Scientist: The target is thioredoxin from the Bacteroidota/Chlorobiota group: MKNFRDLKNSNTPLLVDFWADWCQPCKMMQPILKEVKHHFGDKVNIIKVNVDKNQVAAGRYMIQNIPTIMIFKNGNTVFKQAGVMQSASLINELNKHIL

The starting nanobody, numbered sequentially along its chain, is: QVQLQESGGGLVQAGGSLRLSCTASGRTSSIYIMGWFRQAPGKEREFVATVYWSDGSTDYADSVKGRFTISRDNAKNTVYLQMNSLKPEDTAVYYCAAISIRSRRSRSYRAYWGQGTQVTVSS

Backbone model:
Amino acid sequence: MKNFRDLKNSNTPLLVDFWADWCQPCKMMQPILKEVKHHFGDKVNIIKVNVDKNQVAAGRYMIQNIPTIMIFKNGNTVFKQAGVMQSASLINELNKHIL
Amino acid sequence: QVQLQESGGGLVQAGGSLRLSCTASGRTSSIYIMGWFRQAPGKEREFVATVYWSDGSTDYADSVKGRFTISRDNAKNTVYLQMNSLKPEDTAVYYCAAISIRSRRSRSYRAYWGQGTQVTVSS
């Protein structure tokens, strides 16, 4: 994940969706994240991290349950929550870290 | 907690067959999927096969389709992987996985892993 380090350290908030192919509720996050990205445009970055293909990252952030959403800004974890999150909740959380 | 015990690995010549088994114990009532993943040295863990516990439907990686068959014994909480027409590229540590529903309210799942069983296919 070469872009992950750069994005995590950016002043622009980074939303990370930790997922796996075996996780049916993870599929619900795709349309939700599309809506969130449409709402914020370039004010947020959004990536998806497959925990089976990125075992080091999943271990580092202690990802046990998926989906898990994390938000980073300037290298710091500012939010972490397991389970499906609705777009309104994500927009509200990200608004705390814009500007 | 869910504990997984694999067996059936070993050394086999190319073209040969092996049958892996994996038995789940502990809090097994929330198991949604059981299956197999594999990891060769220096490579990422990759999906091999899964079976859905509720309806028995199966899914396979393209690389094993037609050669491997996953099956289950619900009474024993056991999943089997029949591996036929084995190739040297099937050499890996094979991990049993159980995917459980961690929370229905927040809709989160958790994976439990076995310790792995070595499969080595010689040419």
């Amino acid at each position: 994940m070469k872009n992950f380090r750069d994005l995590k350290n950016s002043n622009t908030p980074l939303l990370v969706d930790f997922w796996a192919d075996w996780c049916q509720p993870c599929k619900m996050m795709q349309p939700i994240l599309k809506e969130v990205k449409h709402h914020f445009g370039d004010k947020v970055n959004i990536i998806k991290v497959n925990v089976d293909k990125n075992q080091v990252a999943a271990g580092r952030y202690m990802i046990q349950n998926i989906p898990t959403i994390m938000i980073f800004k300037n290298g710091n974890t500012v939010f972490k929550q397991a389970g499906v999150m609705q777009s309104a909740s994500l927009i509200n959380e990200l608004n705390k870290h814009i500007l | 907690q869910v504990q997984l015990q694999e067996s059936g690995g070993g050394l086999v010549q190319a073209g040969g067959s092996l049958r892996l088994s994996c038995t789940a114990s502990g809090r097994t009532s929330s198991i949604y999927i059981m299956g197999w993943f594999r990891q060769a040295p220096g490579k990422e863990r990759e999906f091999v096969a899964t079976v859905y516990w509720s309806d028995g439907s199966t899914d396979y990686a393209d690389s094993v389709k037609g050669r491997f068959t996953i099956s289950r014994d619900n009474a024993k909480n056991t999943v089997y992987l029949q591996m036929n027409s084995l190739k040297p590229e099937d050499t890996a540590v094979y991990y049993c996985a159980a995917i459980s529903i961690r929370s229905r309210r927040s809709r989160s799942y958790r994976a439990y892993w076995g310790q792995g069983t070595q499969v080595t296919v010689s040419s």

All structures and binding effects here are computed rather than measured.

Would Y to S at position 32, R to T at 102 and A to G at 111 hurt this binder's grip?

Colleague: Yes, they're predicted to hurt badly, so the starting design remains the incumbent. Its CDR3 residues R102 and A111 rest against target N65 and W22, while CDR1's Y32 grazes Q24. All these side chains shrink, plausibly losing contact, but the variant's placement is too uncertain to tell.

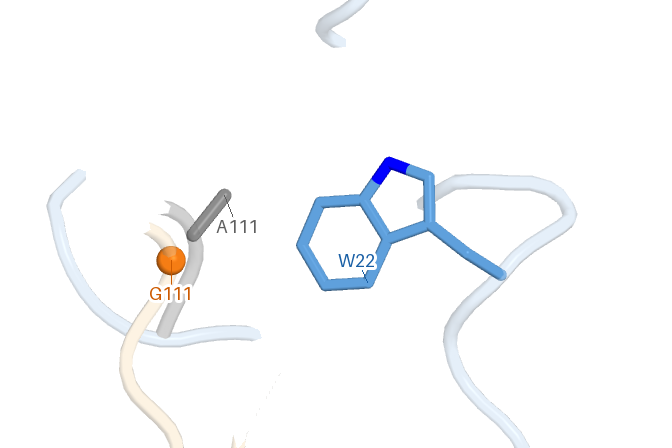
A to G at 111 near target W22, overlaid on the incumbent's pose, with the old side chain gray, the new orange and the target blue. Each close-up shows one of several predicted models, with close polar atoms joined by dashes; only those that persist from model to model count as bonds in the text.

Scientist: Would swapping the incumbent for a variant with Y to W at position 32, S to K at 106 and R to G at 107 improve binding?

Colleague: No, it's a predicted setback. Binder S106 makes a backbone hydrogen bond with target V84, and R107 lies against M28 and V84. Glycine may forfeit that packing, though no reliable pose emerges.

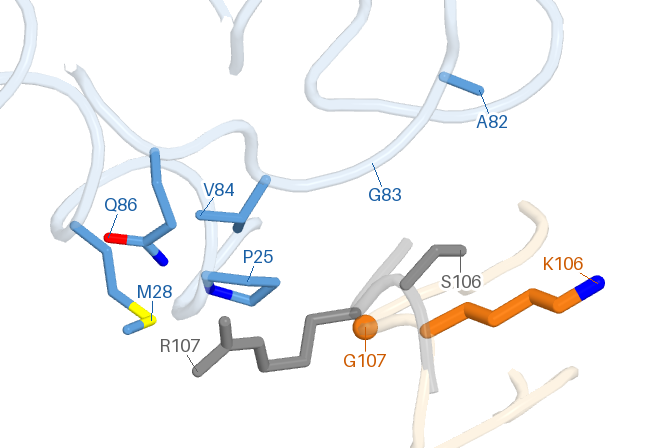
R to G at 107 and S to K at 106, overlaid on the incumbent's pose near target M28 and V84.

Scientist: True or false: S to N at position 103 strengthens binding.

Colleague: False; predicted binding gets weaker, and the placement becomes uncertain. This CDR3 serine has no lasting contact with the target, so contacts don't explain it.

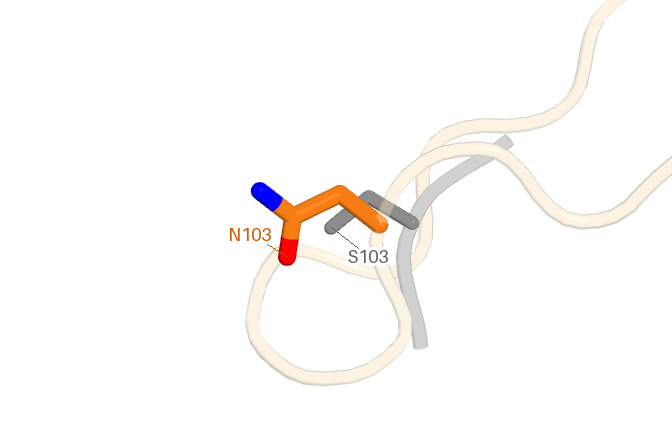
S to N at 103, with no target residue close enough to show.

Scientist: Suppose we introduce S to A at position 106. What happens?

Colleague: Predicted binding hardly changes, and the incumbent stays. Alanine keeps the backbone hydrogen bond to target V84, suggesting that the serine hydroxyl is dispensable.

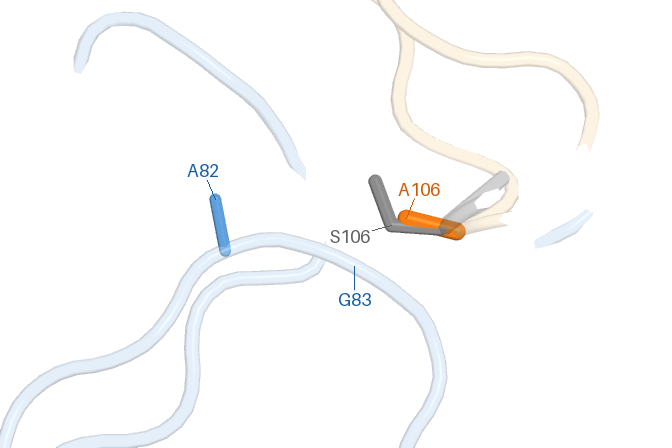
S to A at 106, near target A82 and G83.

Scientist: Would I to L at position 99, S to T at 106 and S to V at 108 hurt?

Colleague: No, they should actually help, and this variant becomes the incumbent. Binder L99 keeps isoleucine's contact with target W22 and adds C23 and I66. V108 settles against N65 and A82, where serine only skimmed the surface, and T106 retains the bond to V84. Binder A97 and W113 also reach W22.

Better nonpolar packing may outweigh what the framework loses: Q39's hydrogen bond to target Q55, and R45's contact with Q55 and salt bridge to D52. No single replacement can take the credit.

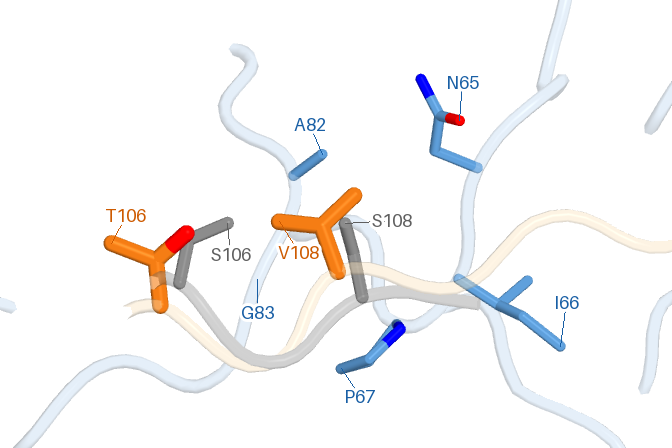
S to V at 108 and S to T at 106, near target N65, A82 and G83.

Scientist: Would a variant with A to M at position 111 improve on the incumbent?

Colleague: Yes, a large predicted improvement, and it takes over. Alanine touched target W22, whereas methionine reaches V51, Q64 and I66 and makes a backbone hydrogen bond with Q64. Its long, flexible, nonpolar side chain seems to fill space that alanine left empty. The framework also regains its hydrogen bond to Q55 and salt bridge to D52.

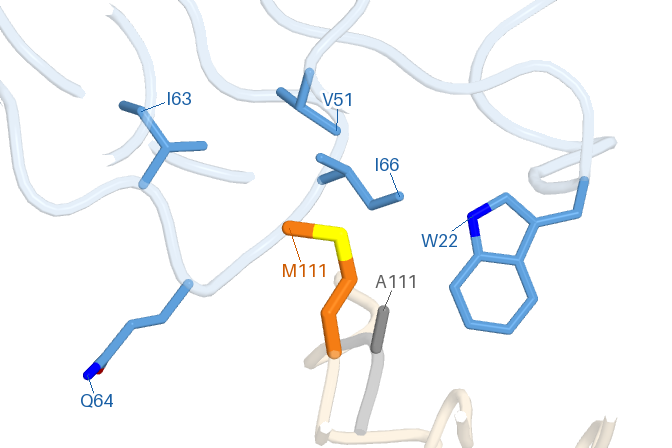
A to M at 111, among target W22, V51, I63, Q64 and I66.

Scientist: True or false: Y to P at position 52, T to S at 106 and Y to L at 109 strengthen binding.

Colleague: False; predicted binding is far weaker, with no dependable pose. Binder Y109 lay against target P25 and bonded to I66's backbone, while CDR2's Y52 only brushed Q24. Serine served at 106 before, so I suspect the lost ring at 109 or proline distorting CDR2.

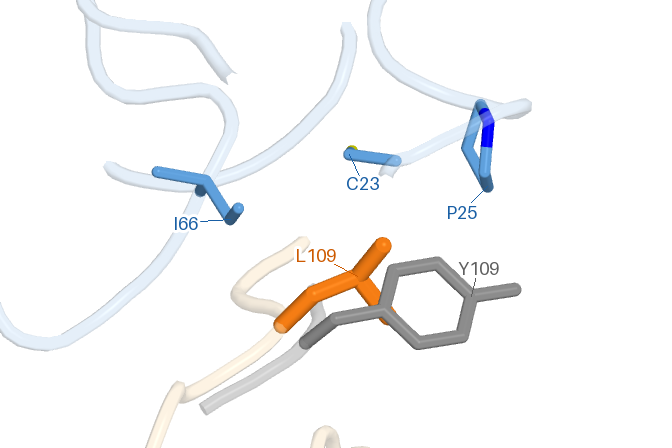
Y to L at 109, overlaid on the incumbent's pose near target C23, P25 and I66.

Scientist: Suppose we make R to N at position 107, V to I at 108 and R to I at 110. What follows?

Colleague: Binding would probably weaken. Binder N107 keeps target V84 but loses P25 and M28, and I110 still touches Q64 without arginine's hydrogen bond. I108 adds G83 to its N65 and A82 contacts, and M111 gains a hydrogen bond to Q64, apparently too little to compensate.

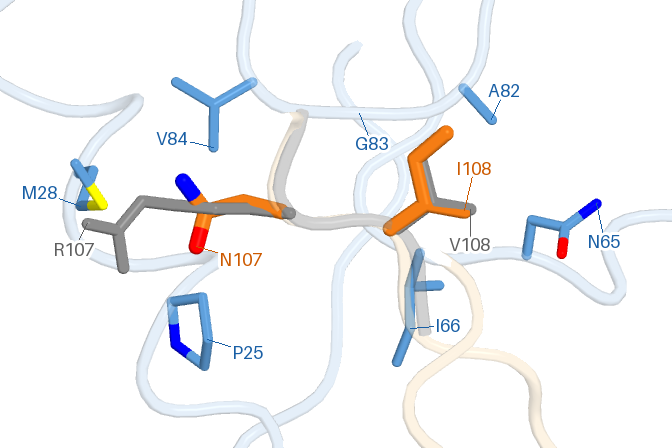
R to N at 107 and V to I at 108, near target P25, M28, A82 and V84.

Scientist: Would R to V at position 102 hurt?

Colleague: Yes, it's predicted to. In the incumbent, arginine only grazes target N65, and valine does likewise, so the contacts leave this unexplained.

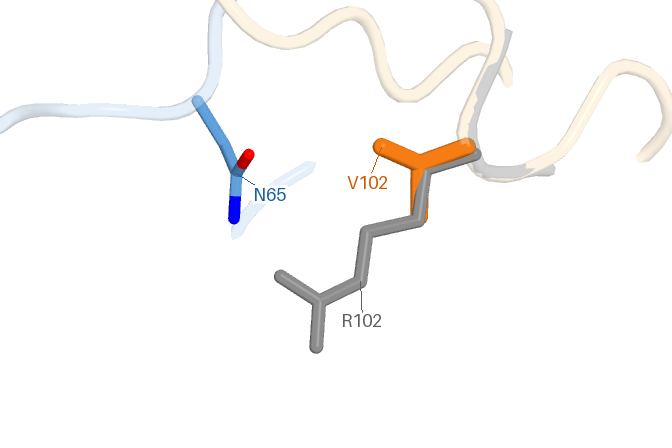
R to V at 102, beside target N65.

Scientist: Would swapping in S to V at position 100, S to N at 103 and R to L at 107 improve things?

Colleague: Yes, a predicted improvement, giving a new incumbent. Binder L107 covers target P25, M28 and V84 just as arginine did, and leaving a charge out of that nonpolar patch may help. Positions 100 and 103 make no persistent contact before or after. N103 alone was unfavorable earlier, and these effects can't be separated.

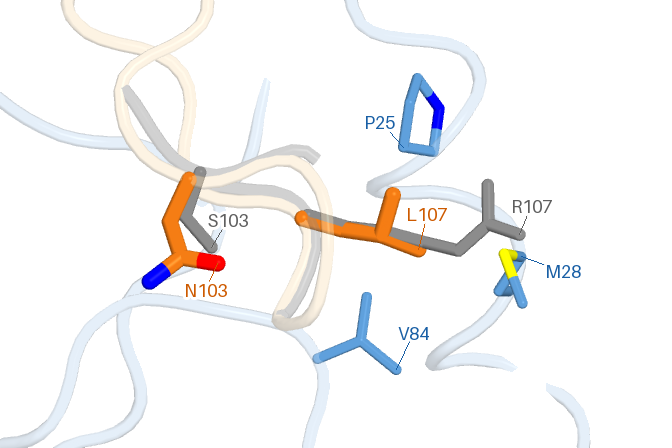
R to L at 107 and S to N at 103, with target P25, M28 and V84.

Scientist: True or false: Y to Q at position 32 strengthens binding.

Colleague: False; computed binding weakens. Binder Y32 now leans on target P25, but glutamine holds no contact, and M111 slips off target I63. An aromatic face probably suits the proline ring better than a polar amide does.

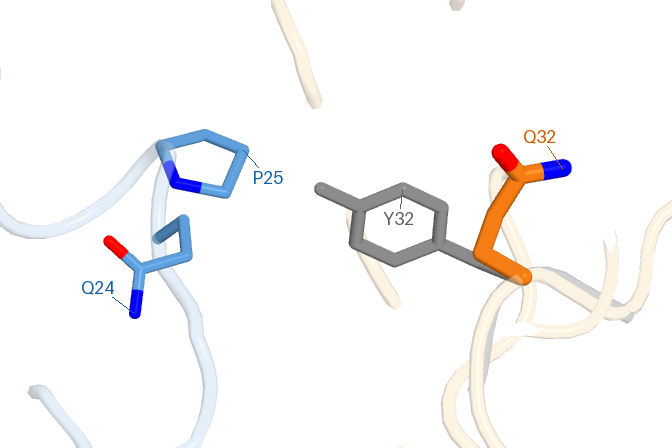
Y to Q at 32, near target Q24 and P25.

Scientist: Suppose the binder gets Y to F at position 52, Y to R at 109 and M to L at 111. What then?

Colleague: Binding would probably weaken sharply, and the pose is unresolved. Arginine puts a charge where Y109's ring met target P25. Branched leucine may also fit poorly where M111 touched V51, I63, Q64 and I66. Either could be responsible.

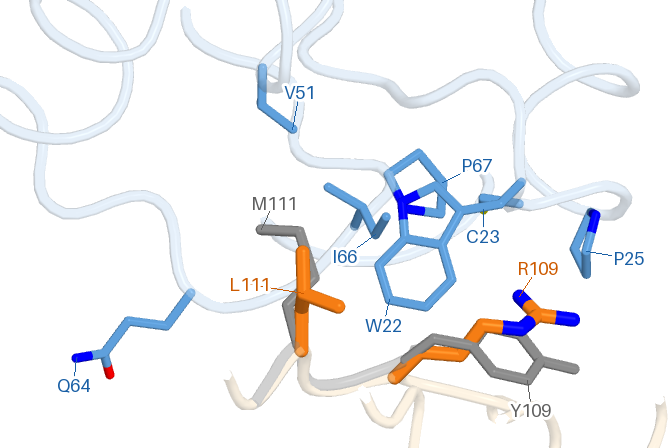
M to L at 111 and Y to R at 109, overlaid on the incumbent's pose near target P25, V51, Q64 and I66.

Scientist: Would Y to G at position 32, I to F at 33 and Y to N at 52 hurt?

Colleague: Yes, severely, by prediction. Binder G32 loses target P25, N52 loses tyrosine's light touch on Q24, and F33 still meets W22. In the framework, W113 leaves W22, E44 leaves K53, and R45 replaces Q39 in bonding to Q55. The bulkier phenylalanine or the missing tyrosines may shift the fit.

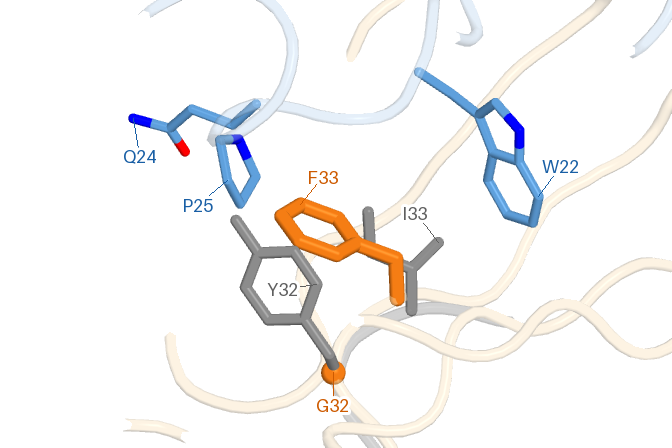
I to F at 33 and Y to G at 32, near target W22, Q24 and P25.

Scientist: Would a variant with R to P at position 110 beat the incumbent?

Colleague: No, it's a major predicted setback. Arginine lies along target Q64 and hydrogen-bonds to it, while proline scarcely reaches Q64 or N65. Its rigid ring may also strain the backbone between binder residues 109 and 111, which both bond to the target's backbone.

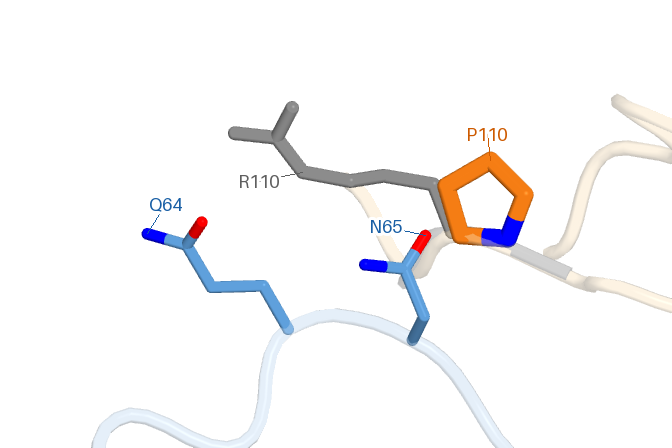
R to P at 110, beside target Q64 and N65.

Scientist: True or false: Y to N at position 32, Y to F at 52 and Y to H at 109 strengthen binding.

Colleague: False; modelled binding weakens. Binder H109 preserves both the target P25 contact and the backbone bond to I66. However, N32 and F52 lose touch with the target, binder T50 leaves W22, and M111 leaves I63. The decline at 32 echoes the glutamine variant, though it isn't isolated here.

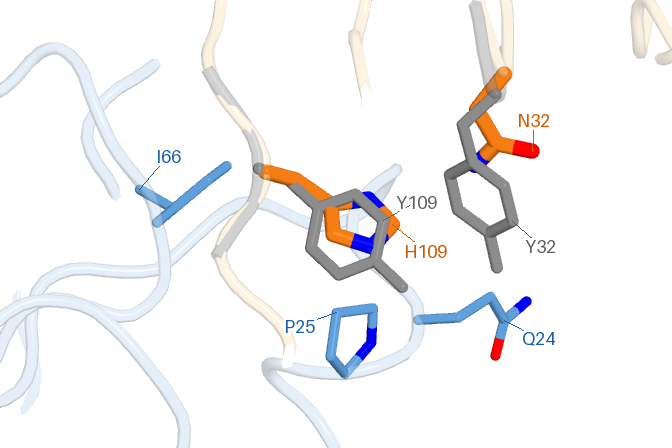
Y to H at 109 and Y to N at 32, near target Q24, P25 and I66.

Scientist: Suppose we introduce L to H at position 99, L to S at 107 and Y to F at 109. What happens?

Colleague: Binding would likely fall steeply, with no trustworthy placement. Phenylalanine keeps a ring at 109, but polar residues replace the leucines covering target W22, C23 and I66, and P25, M28 and V84. Losing that nonpolar cover is a plausible cause.

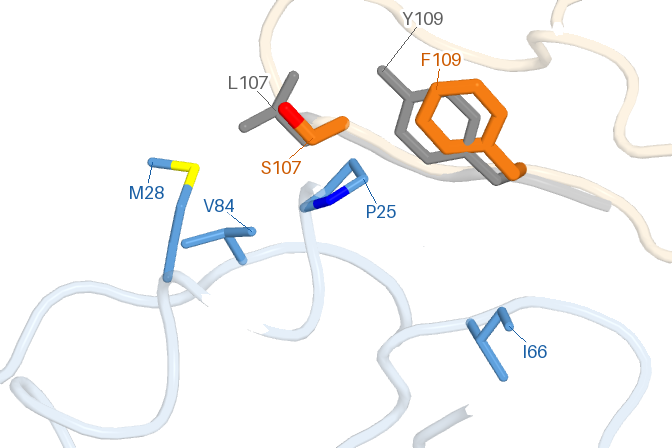
L to S at 107 and Y to F at 109, overlaid on the incumbent's pose near target P25, M28, I66 and V84.

Scientist: Which design comes out best?

Colleague: The incumbent carrying L99, V100, N103, T106, L107, V108 and M111. It is predicted to bind far better than the start, with a confidently modelled interface: QVQLQESGGGLVQAGGSLRLSCTASGRTSSIYIMGWFRQAPGKEREFVATVYWSDGSTDYADSVKGRFTISRDNAKNTVYLQMNSLKPEDTAVYYCAALVIRNRRTLVYRMYWGQGTQVTVSS

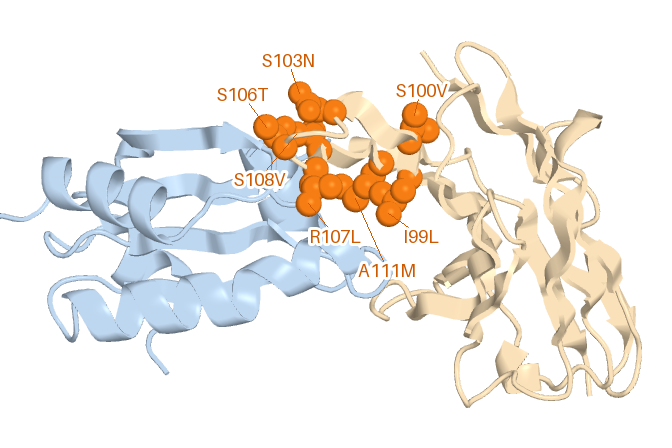
The final complex, with the target pale blue, the binder pale orange and side chains that differ from the start as orange spheres.

Scientist: What does this target want from a binder?

Colleague: The predictions favor nonpolar CDR3 side chains on its hydrophobic surface. Methionine at 111, against target V51, I63 and I66, has the clearest support. Leucines at 99 and 107 and valine at 108 also fit, though they arrived in combinations. Target W22 is surrounded by binder I33, F37, T50, A97, L99 and W113, while the tyrosines at 32 and 109 meet P25.

They also favor keeping backbone hydrogen bonds from binder 106, 109 and 111 to target V84, I66 and Q64, with a small side chain sufficing at 106. Binder R110 bonding to Q64, Q39 to Q55 and R45 to D52 supply the polar side-chain links. Avoid proline at 110, glutamine at 32, valine at 102 and, more tentatively, small or polar replacements for the leucines at 99 and 107.